Replacements in a minibinder against dTDP-4-dehydrorhamnose 3,5-epimerase

The target is dTDP-4-dehydrorhamnose 3,5-epimerase from Actinomycetota.

Target sequence: MDIHETSLHGVKLIEPTPIPDERGWFLRVFTADAYAQAGIDHTRFVQENQSRSRRGTVRGLHTRSQLSEAKLVRCARGEVFDVVVDLRPWSPTFLRWERFILDDDRHHQVFIPPGCAHGFQAVSDPADVCYRVDAYYDPALDVALAWDDPDLGVPWPLPDPILSERDQGAPSLKEILPRLTDWFGDSPP

Starting binder sequence: SEEEAKEFAKLVKEALKEAEKTDDEDEIRKIFLDYINKAKNIDEKLILAFLWLAAKEEVKERKKKQ

In silico complex, binder last:
């Protein structure tokens, strides 16, 4: 298992190593010692969620209105176009975003620190996304950011996405920008 | 400080000057993100972020007149 820095401060790319044989392959998906060496506090993860999405579905962009909730994201079946946006005002990569192809062939994972927005588009039918979080869901803290925000310019690979009402009606970057210091603070924790 | 304000004003002038050279919203975004990420403190980053959004609106207005 190899863990790399990305273009976004504190966002990490995780490359597990499958063990192949005549029957297929075996994969260690979650391994505490590798995460600890990369500075990922694996002991904080309290919940794992799974979704199944039809091709073209967009889920996101989602964040929390406080500096909490790290995510560890993978695609267990199919392929997704995964996006992380850095919303931390104190970050050297503030307002940059990065894309990742997560699939069931390379098995890449993304670690997303608190203070980022996250979303994906299913490019296969179906796509299963699994993710671990270090905070339980709190609807008072749950925030959406417009998936199609014109200022971010995320190049979603498929047109006419399938969206929830919440994601369709999400606020723009312009609308949330003045709140980011209140949510994520003035300095690194 | 007065020195920090002068440095920031210079940074803003440079960003606006570069952004004026193009009507491409992606280039404007890349220009402003570079300046935002160079800024010394959060207040300067936020001012530059709002200037980025204003510059995009100005491009939209110019395109409507064309």
């Amino acid at each position: 298992m190899d863990i790399h820095e990305t273009s976004l401060h504190g966002v990490k790319l995780i490359e597990p190593t499958p063990i192949p044989d005549e029957r297929g392959w075996f994969l260690r998906v979650f391994t505490a010692d590798a995460y600890a060496q990369a500075g990922i506090d694996h002991t904080r993860f309290v919940q794992e969620n799974q979704s199944r999405s039809r091709r073209g579905t967009v889920r996101g962009l989602h964040t929390r209105s406080q500096l909490s909730e790290a995510k560890l994201v993978r695609c267990a079946r199919g392929e997704v176009f995964d996006v992380v946006v850095d919303l931390r005002p104190w970050s050297p990569t503030f307002l940059r975003w990065e894309r990742f192809i997560l699939d069931d062939d390379r098995h890449h994972q993304v670690f997303i620190p608190p203070g980022c927005a996250h979303g994906f588009q299913a490019v296969s039918d179906p796509a299963d996304v699994c993710y671990r979080v270090d905070a339980y869901y709190d609807p008072a803290l749950d925030v959406a950011l417009a998936w199609d925000d014109p200022d971010l310019g995320v190049p979603w690979p498929l047109p006419d996405p399938i969206l929830s009402e919440r994601d369709q009606g999400a606020p723009s970057l312009k609308e949330i920008l003045p709140r980011l210091t209140d949510w994520f603070g003035d300095s690194p924790p | 400080s007065e020195e920090e304000a002068k440095e920031f004003a210079k940074l803003v002038k440079e960003a606006l000057k570069e952004a004026e050279k193009t009507d491409d919203e992606d280039e404007i975004r890349k220009i402003f993100l570079d300046y935002i990420n160079k800024a010394k403190n959060i207040d300067e980053k936020l001012i530059l972020a709002f200037l980025w959004l204003a510059a995009k609106e100005e491009v939209k207005e110019r395109k409507k007149k064309q």

All structures and binding effects here are computed predictions, not measurements.

The first mutant is A49G/W52M, in the binder's third helix. A49 rests against target L177, and W52 against target L95, D151 and L173. The way I see it, the pair is a large predicted loss for binding. No reliable pose emerges. Glycine may loosen the helix and methionine may cover less surface than the indole, but the effects cannot be separated. The starting design remains the parent sequence, the best so far and the basis of each new mutant.

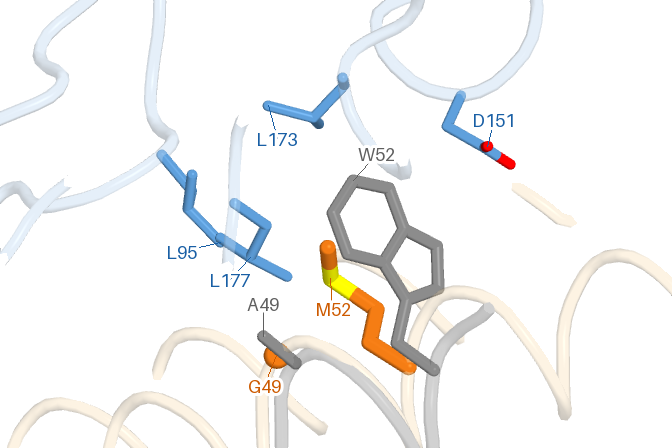
A49G/W52M near target L95, D151, L173 and L177, with old side chains gray, new ones orange and target residues blue. Dashes in these pictures mark polar contacts in a single prediction; only those that persist from model to model count as bonds in the text.

Next is K45A/W52Y. K45, also in helix 3, hydrogen bonds to the backbone of target P89 and S91 and lies against target F94, while W52 has the contacts above. Predicted affinity turns out much lower, again without a dependable pose. Alanine cannot make those hydrogen bonds, and tyrosine may fit the tryptophan site poorly. Neither is kept.

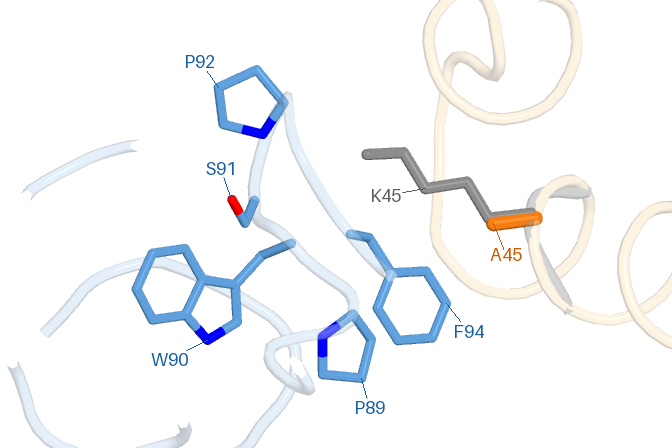
K45A, overlaid on the parent's pose, near target P89, S91 and F94.

D43K/K60R changes two helix 3 residues with no consistent target contact. Against the parent sequence, this mutant wins on predicted affinity. K43 stays out of contact, but R60 lies against target P150 and forms a salt bridge with target D151. Binder L46 also reaches target L177, and binder K56 hydrogen bonds to the D151 backbone. Arginine's reach and broad charged tip are a plausible cause, though it is not tested alone. Both replacements enter the parent sequence.

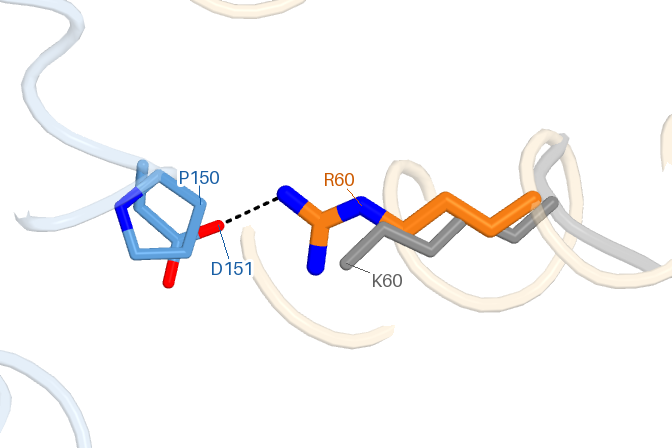
K60R near target P150 and D151.

In D34K/K45R, the helix 2 residue D34 starts out in a salt bridge with target R96, and K45 holds the target loop at P89, S91 and F94. I read the pair as a predicted loss for binding. K34 finds no steady partner, and R45 keeps the backbone hydrogen bonds but leaves F94. Binder N37 also loses its packing on target P92 and its bond to the F94 backbone. Putting a positive charge opposite R96 seems the likelier problem. The parent sequence stands.

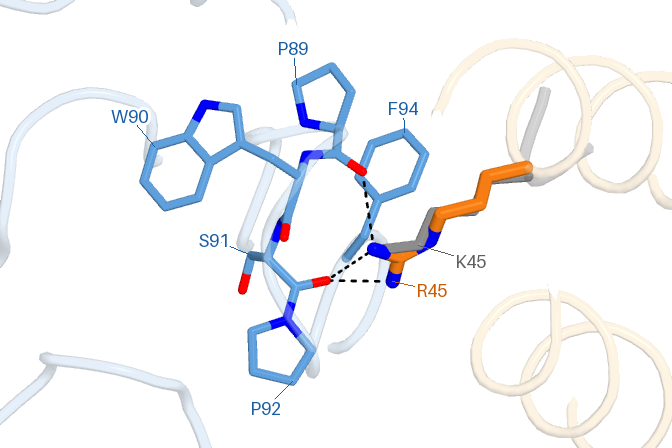
K45R near target P89, S91 and F94.

I42A shortens a helix 3 side chain that touches target P89, W90 and D186. Computed affinity turns out much higher. Alanine keeps the same partners, while binder I36 now meets target F94, binder N37 packs against target R96, and binder K45 against target W90, though K45 loses its bond to the P89 backbone. The bulkier isoleucine may have kept the helices from settling against the target. A42 is carried forward.

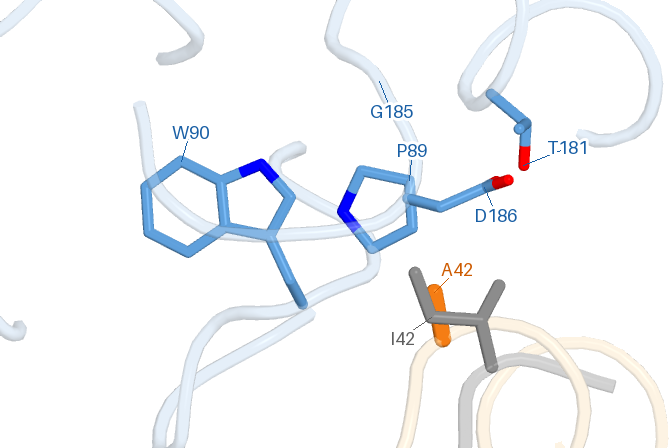
I42A near target P89, W90 and D186.

D34S/I36A alters two helix 2 residues, the partner of target R96 and the side chain now resting on target F94. Against the parent sequence, this mutant loses heavily on predicted affinity. S34 only grazes R96, A36 has no steady contact, and binder N37 loses its bond to the F94 backbone. Giving up a charge pair and a hydrophobic contact together probably weakens this helix's hold. Both are dropped.

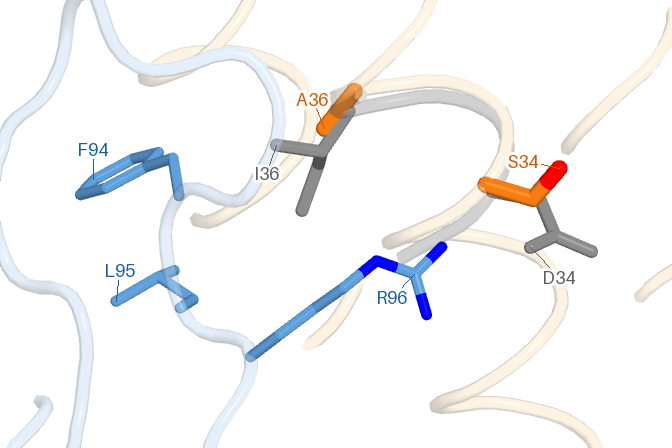
D34S/I36A near target F94, L95 and R96.

K6R sits in helix 1, where the lysine has no lasting contact with the target. To my eye, it is a non-event for predicted binding. Arginine keeps the charge and is equally out of contact, so K6 stays.

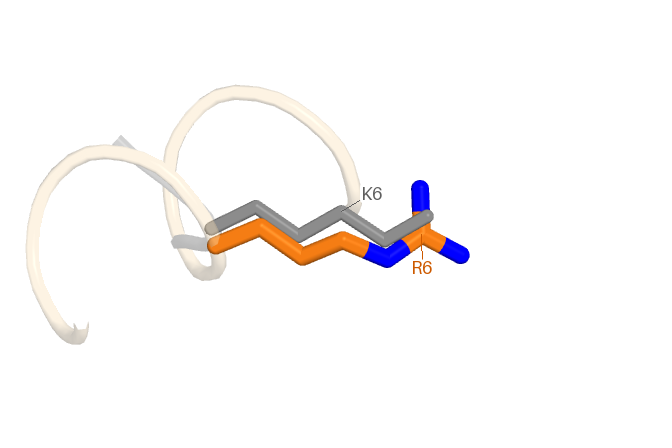
K6R, with no target residue close enough to draw.

The next mutant is R29M/K45Y. R29, in helix 2, brushes target W97, D151 and L152, and K45 lies against target W90 and F94. Modelled affinity turns out far lower, with no trustworthy pose. A rigid ring may not fit where the flexible lysine lies along the loop, although the methionine could also contribute. The parent sequence is unchanged.

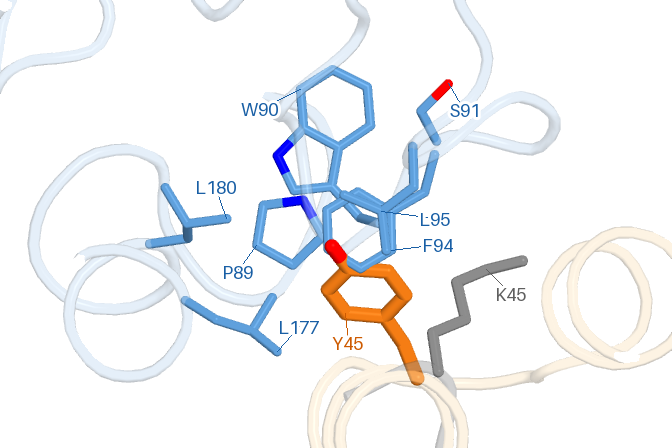
K45Y, overlaid on the parent's pose, near target P89, W90 and F94.

K45R/K56G changes the lysine on target W90 and F94, along with a helix 3 lysine that forms a salt bridge with target D151 and hydrogen bonds to the backbone of target P150. Against the parent sequence, it wins on predicted affinity. R45 bonds to the target P89 backbone and lies on F94, while G56 hardly reaches D151. Binder R29, L53 and R60 gain packing on target L152, L173 and P150 respectively, and binder N37 lets go of target P92 and F94. Perhaps R60 makes the K56 salt bridge dispensable, but neither replacement can be credited alone. The result does suggest that R45 was not the main trouble in D34K/K45R. Both join the parent sequence.

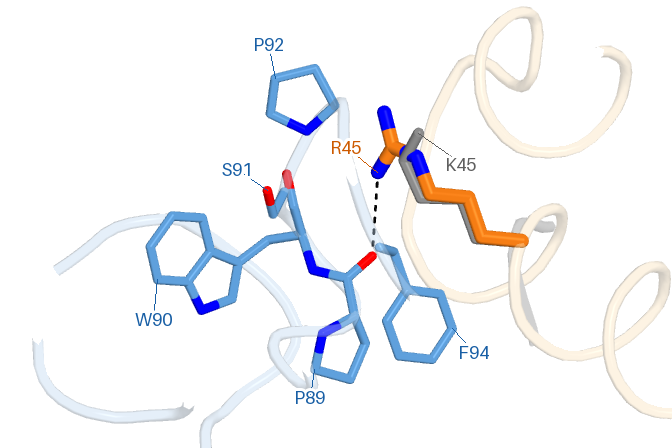
K45R near target P89, W90 and F94.

I47T replaces a helix 3 residue that has no regular target contact. As I see it, predicted binding is essentially unaffected. Threonine makes no contact either, and I47 is retained.

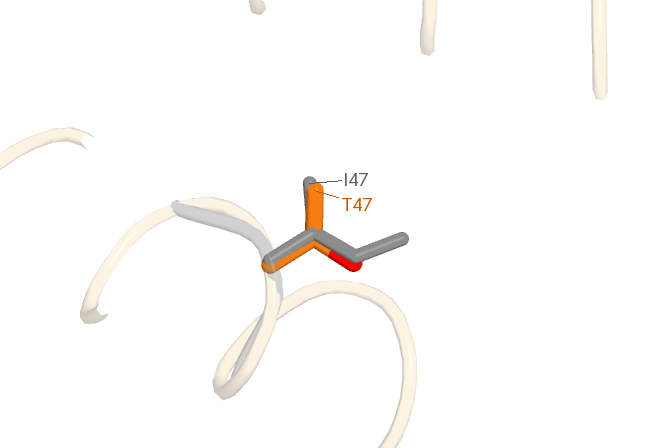
I47T, with no target residue near enough to show.

In E25A/A49L, the helix 2 residue E25 only skims target P150, while A49 sits against target L177. Predicted affinity turns out much lower. A25 has no steady contact. L49 touches more of the target, reaching F94 and L95 as well as L177, but binder R29, L46 and F50 lose their packing on target L152, P89 and P178 respectively. I suspect the leucine acts as a wedge, adding contacts at its neighbors' expense. Neither replacement is kept.

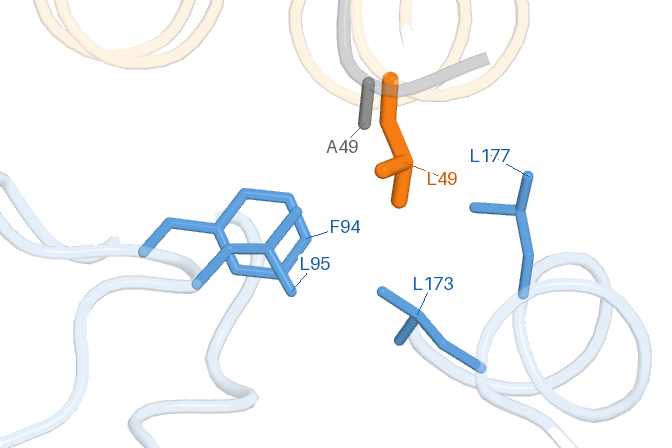
A49L near target F94, L95 and L177.

R29N shortens a side chain that now lies against target L152 and hydrogen bonds to its backbone. Against the parent sequence, it roughly ties on computed affinity. N29 only brushes target D151, and binder L33 loses its packing on target R96, but binder N37 recovers its contacts with target P92 and F94. These shifts may offset each other. R29 stays.

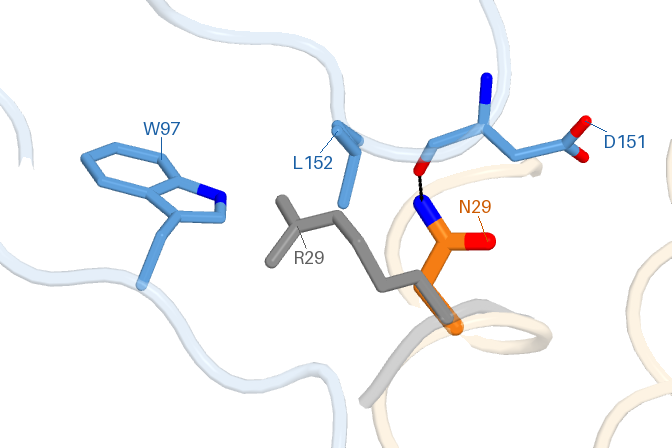
R29N near target W97, D151 and L152.

L46P/A49E falls in helix 3, where L46 touches target P89, F94 and L177, and A49 touches L177. The way I see it, this is a large predicted loss for binding. No convincing pose is found. Proline tends to break helices, and glutamate would bring a charge against a hydrophobic patch, so either could be responsible. Both are discarded.

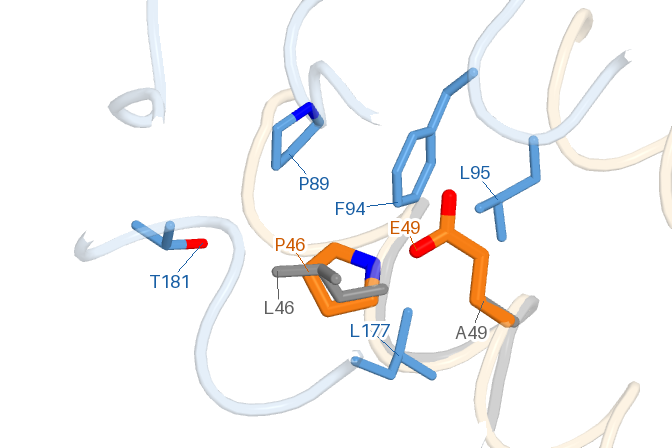
L46P/A49E, overlaid on the parent's pose, near target P89, F94 and L177.

A42T/G56D enlarges two small residues, A42 against target P89 and D186, and G56 at the fringe of target D151. Modelled affinity turns out about the same. T42 adds a contact with target W90 and a hydrogen bond to D186, while D56 meets D151 with a like charge. Binder R29 and N37 gain backbone hydrogen bonds to the target, and binder L46 leaves P89. The new bonds may balance the repulsion. The parent sequence stands.

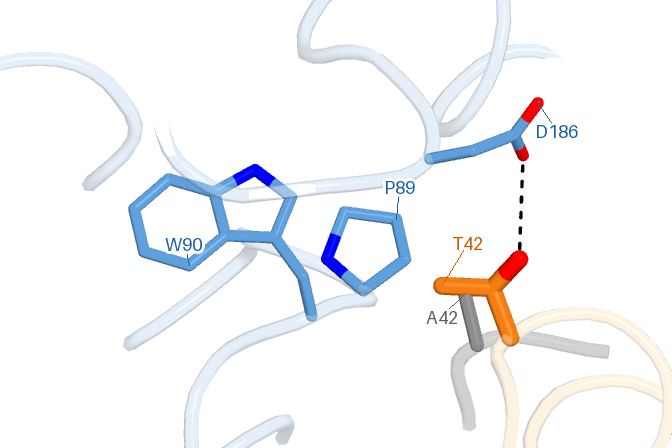
A42T near target P89, W90 and D186.

D34P/N37D changes the salt bridge partner of target R96 and a helix 2 neighbor that by now only grazes target P92, T93 and R96. Against the parent sequence, it about ties on predicted affinity. Binder P34 scarcely touches R96, but D37 takes over the salt bridge. Binder R29 shifts from target L152 to W97, and binder I36 and A42 lose their packing on target F94 and P89. An acid one helical turn away seems able to do the same job, even with a proline at 34. The pair is not adopted.

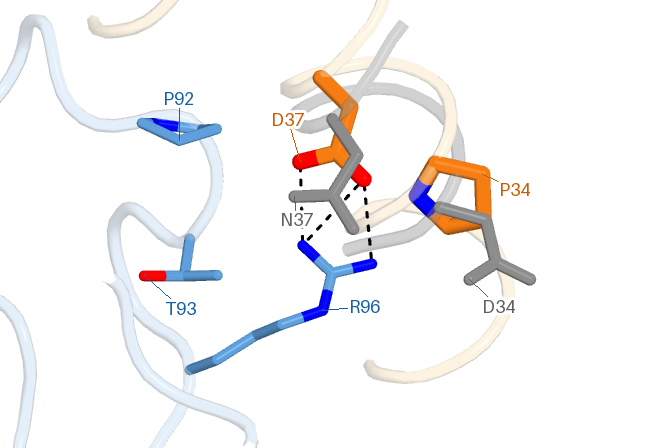
D34P/N37D near target P92, T93 and R96.

The best design overall carries I42A/D43K/K45R/K56G/K60R. It has a confidently modelled interface and is predicted to bind far better than the start.

Final binder sequence: SEEEAKEFAKLVKEALKEAEKTDDEDEIRKIFLDYINKAKNAKERLILAFLWLAAGEEVRERKKKQ

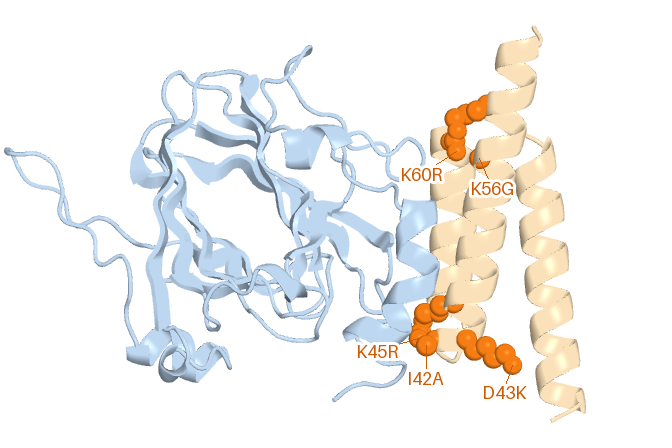
The whole final complex, with the target pale blue, the binder pale orange and side chains that differ from the start as orange spheres.

The predictions favor a hydrophobic face, built from binder L33, I36, L46, A49, F50, W52 and L53, against target F94, L95, L173, L177 and P178. Small side chains suit two spots. Alanine at binder 42, beside target P89 and D186, is the only replacement to give a large predicted gain by itself, and threonine there appears tolerable. Alanine also looks best at binder 49. Every mutant changing A49 or W52 fares much worse, though each carries a second replacement.

Around this face, the predictions favor an acid at binder 34 or 37 for target R96, arginine at binder 60 for target D151, and a long basic side chain at binder 45 for the target loop around P89. Binder 56 can do without its lysine when R45 and R60 are present, and the replacements tried alone at 6, 29 and 47 matter little. The changes to avoid appear to be leaving R96 without an acidic partner, alanine or tyrosine at 45, proline at 46, and glycine, bulk or charge at 49.